# Designing a nanobody against a PAAR domain protein

The target is a PAAR domain-containing protein from Enterobacterales, and the sequence may cover only one domain of it.

Target sequence: MPQYTNEITPEIIHTLNNPYSESDLATFRETESKFITDELSKRTAATVVAIYRHATEGALTRNGGSLHNTSARSCILDDDGTERRFGLVGDEVIYPNGEMAKIVSGTGELLKSNGRSLALVGSLLDDGDIIVSTPQGVRMLVEYDDMHFGGDFLKPEA

The site combines helices near the target's N terminus with loops and strands from further along its chain. The binder is a nanobody, numbered sequentially rather than by an antibody scheme.

Starting binder: QVQLVESGGGSVQAGGSLRLSCAASGSTFLIDILGWFRQAPGKEREGVAALERIRGRTYYANSVKGRFTVSLDNAKNTVYLQMNSLKPEDTALYYCAAFRILYSPLTGPKPTTYWGQGTQVTVSA

Computed backbone of the complex, before any changes:
Amino acid sequence: MPQYTNEITPEIIHTLNNPYSESDLATFRETESKFITDELSKRTAATVVAIYRHATEGALTRNGGSLHNTSARSCILDDDGTERRFGLVGDEVIYPNGEMAKIVSGTGELLKSNGRSLALVGSLLDDGDIIVSTPQGVRMLVEYDDMHFGGDFLKPEA
Amino acid sequence: QVQLVESGGGSVQAGGSLRLSCAASGSTFLIDILGWFRQAPGKEREGVAALERIRGRTYYANSVKGRFTVSLDNAKNTVYLQMNSLKPEDTALYYCAAFRILYSPLTGPKPTTYWGQGTQVTVSA
Repeated sequence: MPQYTNEITPEIIHTLNNPYSESDLATFRETESKFITDELSKRTAATVVAIYRHATEGALTRNGGSLHNTSARSCILDDDGTERRFGLVGDEVIYPNGEMAKIVSGTGELLKSNGRSLALVGSLLDDGDIIVSTPQGVRMLVEYDDMHFGGDFLKPEA
Repeated sequence: QVQLVESGGGSVQAGGSLRLSCAASGSTFLIDILGWFRQAPGKEREGVAALERIRGRTYYANSVKGRFTVSLDNAKNTVYLQMNSLKPEDTALYYCAAFRILYSPLTGPKPTTYWGQGTQVTVSA
């Protein structure tokens, strides 16, 4: 199962600058396609400075832990129909020795599910570990040079 | 997935104001763009205003610039359309829409659109 990081690659930049395929554009209703296409073309004027992938079941930590029993209401479906449930702050990572650690940082007030912030690649754990990869590659937060996510983004939560 | 419920439509005289609300529920953290569209009888549905949920940029059709304002209450997952200086040509069924974009490395980006049921706005001369 591939693992996805927050590394910005030329492929990622290309994907972000081309969010709709030619076939997708052909299937949109004329009015909604025109309005959205115009708005998305304006996004390409700003520079991507960071990405942060949403962590799911199977996300891995720097110290060899794995995220499991995630508690978000939503799953992401990949191209073959495999569901992966999003993680939240407070969810647990399990290590090979059976010890656990809790996720303590995430999206903050920017995004919530069930009143809890979402876990990201880059989220901190209460034992000092950090999430470094996730097995889903289709959903990420994108930071452009004309924005900031706020002071609580990825900061440990009380 | 995502459910959208509009409210705040009604009848008003030209020059009046209305404020539309759209409450989003479900997987709302996956929404990238929230917007308002409208459709008058015998016409195509057209975009009115949109807001990027995270970046906060707003976009307006030329016909409504300076009169309409889109805003988001992120805590309530509710997008608003403040409509001022209303004209008879603003009469339409107003729809809330939400757009989610997935960036598949295998198939490319996959947008999904969710629609509300609409709320009627009628502006009399």

All structures and binding effects here are predictions and may be mistaken. Each mutant is built on and compared with the baseline, the best design so far.

## The CDR1 and CDR3 loops

Do F to Q at position 29 and S to W at position 104 make a better or a worse binder?

Result: A much worse one, by prediction. Binder F29 in CDR1 nestles among target S74, F86, L111, S113 and L118, while binder S104 in CDR3 only grazes target V138. The mutant cannot be placed confidently. Lost hydrophobic packing or tryptophan's bulk could be responsible.

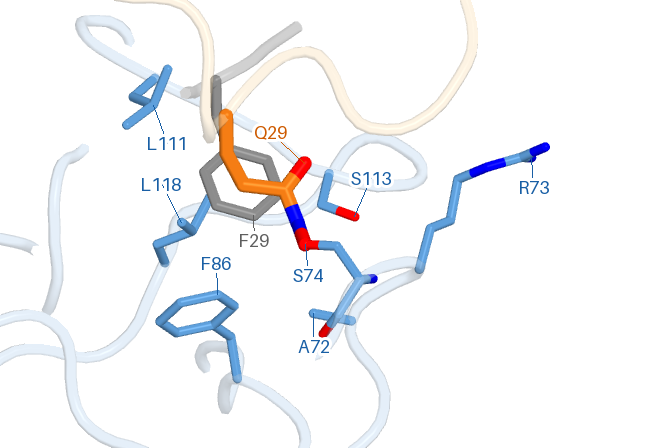
F to Q at position 29 near target F86, L111 and L118, with the old side chain gray, the new one orange and target residues blue. Each close-up shows one of several predicted models, with close polar atoms joined by dashes; the text goes by what most predictions agree on, which may be fewer bonds.

After I to K at position 101, how well does the nanobody bind?

Result: Far less well, the prediction says. This CDR3 residue keeps its backbone hydrogen bond to target R139, but its side chain moves from target L40 to Y20. Binder framework contacts with target F35 and T31 also disappear, suggesting that lysine unsettles the wider fit.

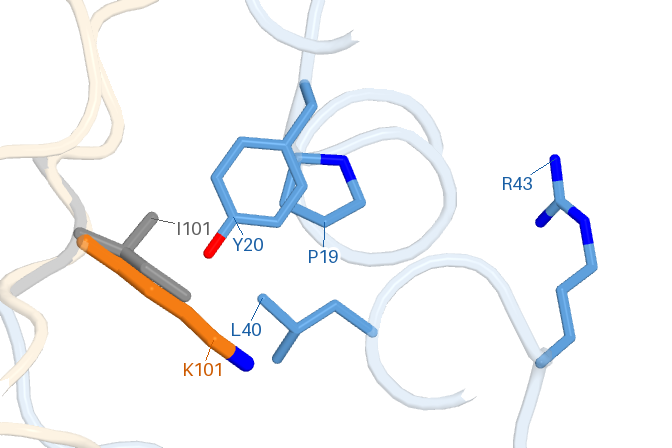
I to K at position 101, with target Y20 and L40.

Would Y to L at position 103 with P to E at position 111 compromise the binder's hold?

Result: Yes, a severe loss is predicted. In CDR3, Y103 lies against target T15, L16 and M140 and pairs backbones with V138, while P111 rests on target Y20 and F28. No reliable pose emerges for the mutant, and the two mutations' effects cannot be separated.

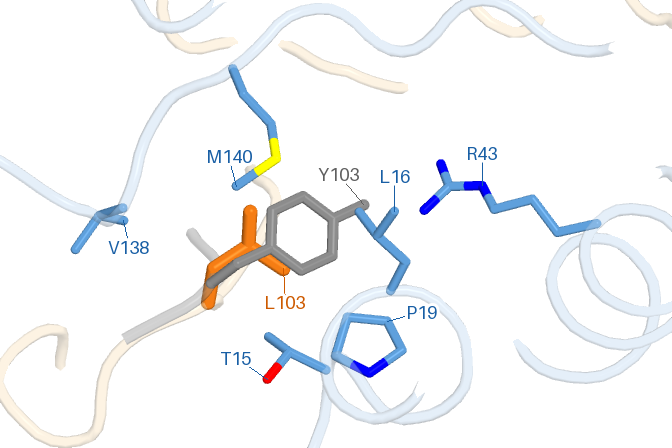
Y to L at position 103, with target T15, L16, V138 and M140.

Is the mutant with L to F at position 30 stronger or weaker than the baseline?

Result: Much weaker, as modelled. The ring keeps leucine's packing on target F86 and R139 and adds I76, but the backbone hydrogen bond to R139 goes. So do those from binder I101 to target R139 and binder Y103 to target V138. The extra bulk seems to displace both loops.

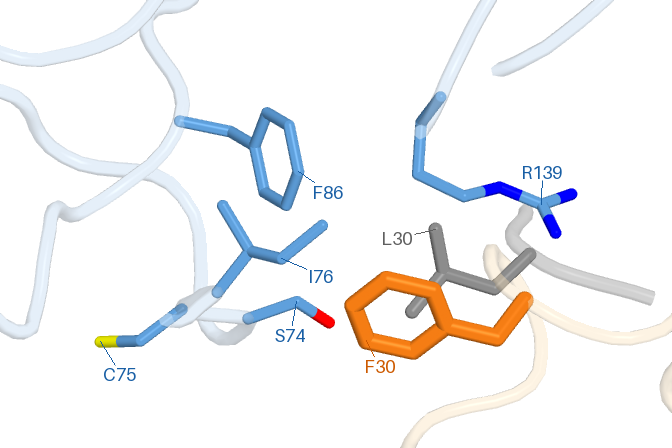
L to F at position 30, with target I76, F86 and R139.

Is D to S at position 32 worth making?

Result: Probably not, as predicted binding falls sharply. Binder D32 in CDR1 forms a salt bridge with target R139. Serine cannot supply that negative charge, which may explain why no dependable pose is found.

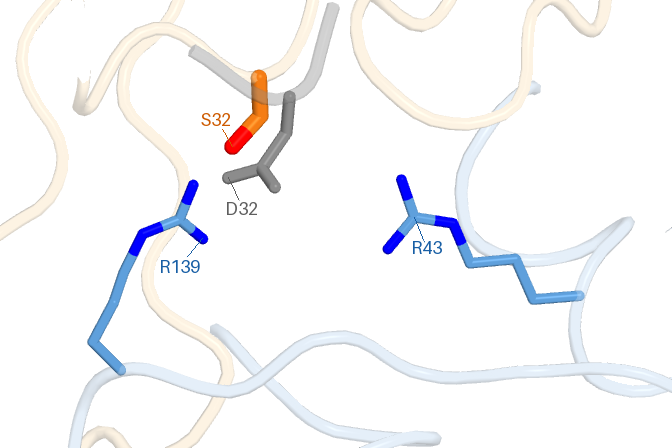
D to S at position 32, with target R43 and R139.

Does S to D at position 27 make a better or a worse binder?

Result: A better one is predicted, and D27 joins the baseline. Serine in this CDR1 position hydrogen-bonds to target S74. Aspartate keeps that bond and also packs against S74, plausibly because it reaches further while remaining a good acceptor.

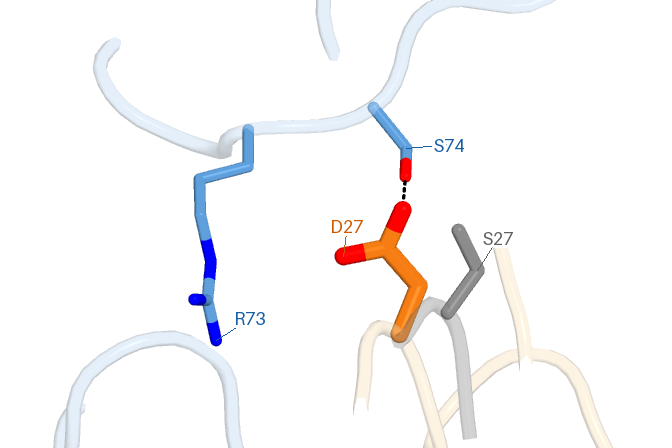
S to D at position 27, with target R73 and S74.

## CDR3 and the target's N-terminal region

After I to F at position 33 and P to Y at position 109, how well does the nanobody bind?

Result: Less well, according to the prediction. Either residue at CDR1 position 33 touches target L40. In CDR3, tyrosine turns proline's glancing contacts into packing on target P19 and Y20, and binder L30 gains contact with target F86. These added contacts do not explain the decline.

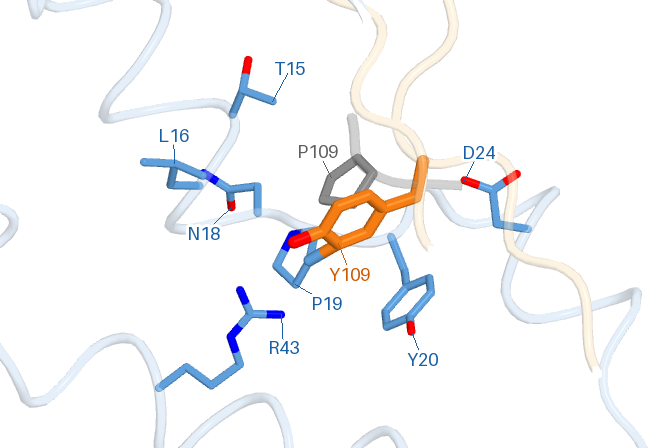
P to Y at position 109, with target P19 and Y20.

Would Y to R at position 103 loosen the binder's hold?

Result: Yes, a looser hold is expected. Arginine still touches target L16, but loses tyrosine's contacts with T15 and M140 and its backbone bond to V138. It also brings positive charge close to target R43. Lost ring packing and repulsion probably both contribute.

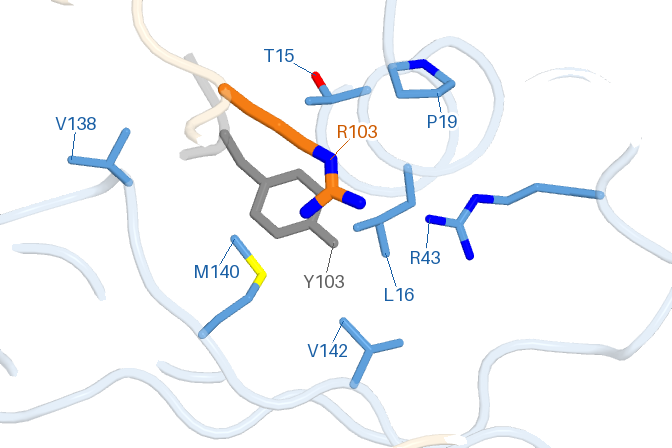
Y to R at position 103, with target L16, R43, V138 and M140.

Is the mutant with P to I at position 111 stronger or weaker than the baseline?

Result: Stronger, by prediction, so I111 is carried forward. Isoleucine retains proline's contact with target Y20 and adds packing and a backbone hydrogen bond to target D24. Unlike proline, it has a backbone NH to donate, which may be the advantage. Elsewhere, binder L102 gains contact with target I76, and binder S104 bonds to target D79.

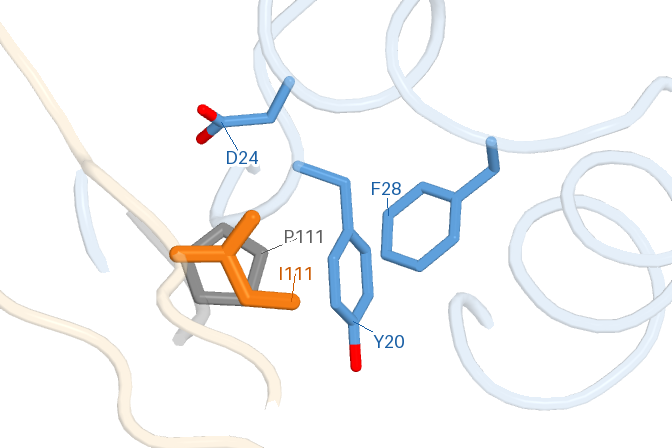
P to I at position 111, with target Y20, D24 and F28.

## CDR2 and CDR1 contacts

Is E to W at position 52 worth making?

Result: Probably not, since binding is predicted to fall. In this baseline, the CDR2 glutamate only brushes target R43, whereas tryptophan packs on target L40. That contact may not make up for removing a negative charge near the arginine.

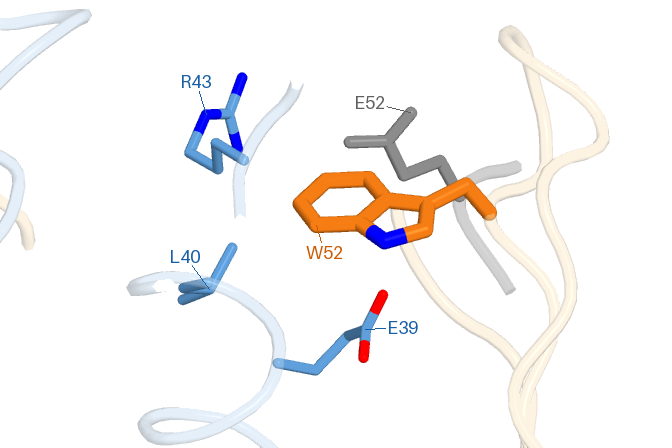
E to W at position 52, with target L40 and R43.

Does D to F at position 27 make a better or a worse binder?

Result: A worse one, as computed. Phenylalanine lies against target R73 and S74 but cannot make the hydrogen bond to S74 that serine and aspartate both offer. This spot appears to value polar bonding over added surface.

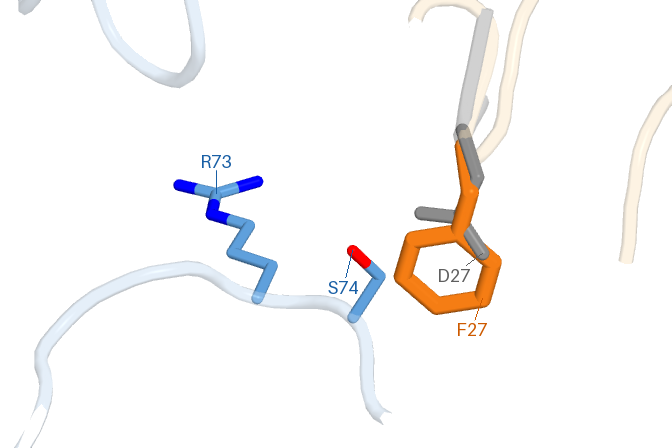
D to F at position 27, with target R73 and S74.

After D to L at position 32, how well does the nanobody bind?

Result: Much less well, in the prediction. The salt bridge to target R139 becomes a faint touch, and binder L30 loses its backbone bond to the same arginine. With serine also faring badly here, charge is the likely requirement.

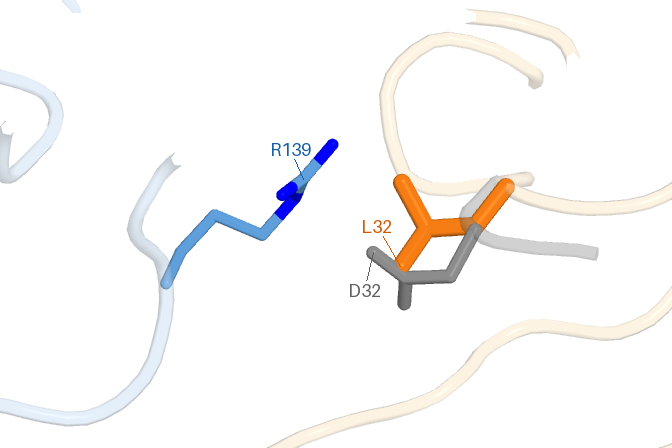
D to L at position 32, with target R139.

Would L to D at position 30 with Y to S at position 59 compromise the binder's hold?

Result: Yes, it is predicted to weaken. Binder D30 gains a salt bridge to target R139 but gives up leucine's backbone bond and its packing on target F86. In CDR2, S59 trades tyrosine's packing on target E39 and L40 for a hydrogen bond to K42. Binder E52 also ends up near like-charged target E39. The new polar contacts apparently fall short, though neither mutation can be singled out.

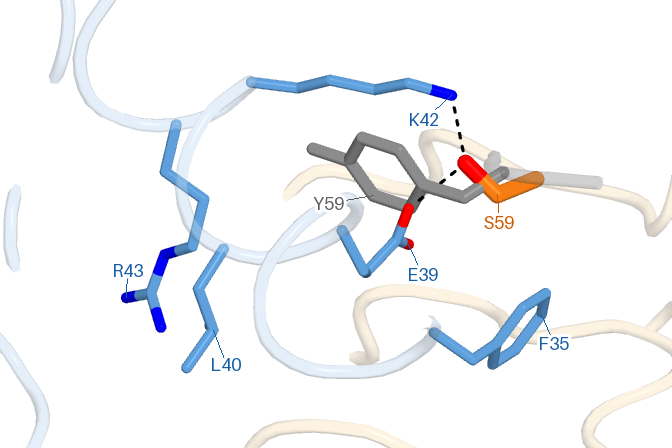
Y to S at position 59, with target E39, L40 and K42.

## The middle of CDR3

Is the mutant with I to G at position 101 stronger or weaker than the baseline?

Result: Weaker, as modelled. The backbone bond to target R139 survives, but isoleucine's packing, on target P19 in this baseline, is lost. Binder L102 and S104 also let go of target I76 and D79. Together with the lysine result, this suggests that a hydrophobic side chain here steadies the loop.

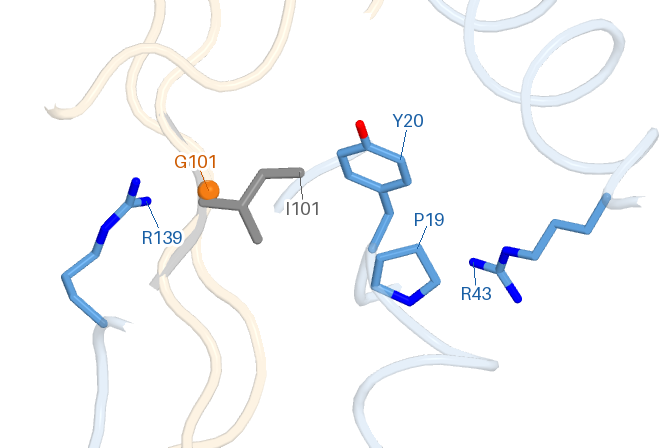
I to G at position 101, with target P19 and R139.

Are P to V at position 105 and L to R at position 106 worth making?

Result: Probably, yes. A gain is predicted, and both enter the baseline. Valine packs on target E11 and I12, whereas proline touches target Y4. Arginine keeps leucine's contact with target D79 and adds a salt bridge, a natural match for an acid. Binder K65 also pairs with target E39. Either mutation, or both, could account for the gain.

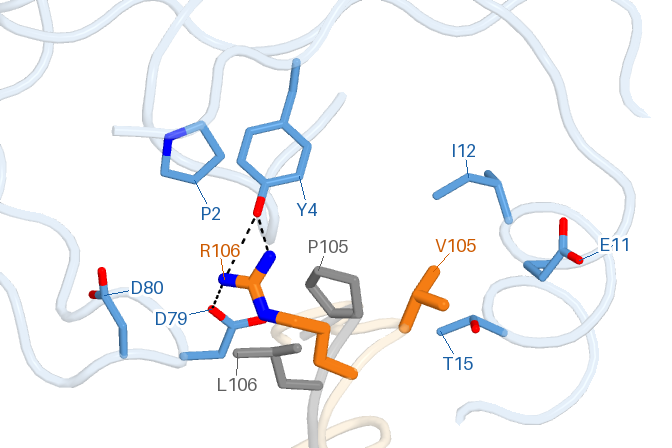
P to V at position 105 and L to R at position 106, with target Y4, E11, I12 and D79.

## What this target wants from a binder

The best design carries D27, V105, R106 and I111. It is predicted to bind far better than the starting nanobody, with a confidently modelled interface.

Final binder: QVQLVESGGGSVQAGGSLRLSCAASGDTFLIDILGWFRQAPGKEREGVAALERIRGRTYYANSVKGRFTVSLDNAKNTVYLQMNSLKPEDTALYYCAAFRILYSVRTGPKITTYWGQGTQVTVSA

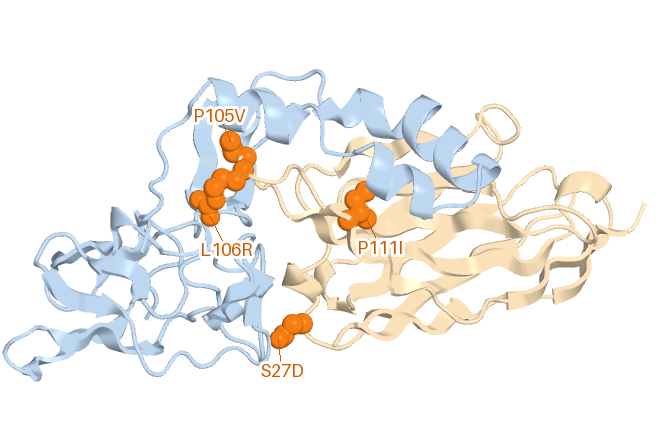
The final complex, with the target pale blue, the binder pale orange and the mutated side chains as orange spheres.

The predictions favor a binder organized around target R139, with an acid at binder position 32 and backbone hydrogen bonds from positions 30 and 101. Leucine suits position 30, isoleucine position 101 and tyrosine position 103. Binder F29 and Y59 also pack extensively, though each is changed only alongside another mutation.

Around that core, the predictions favor aspartate at binder position 27 for target S74, glutamate at 52 near target R43, and isoleucine at 111 for target Y20 and D24. Valine at 105 and arginine at 106 are favored as a pair, the arginine meeting target D79.

They argue against removing the charge at binder position 32, placing positive residues at 101 or 103, stripping the side chain from 101, or introducing aromatic rings at 27, 30 or 52, even where a ring gains a contact.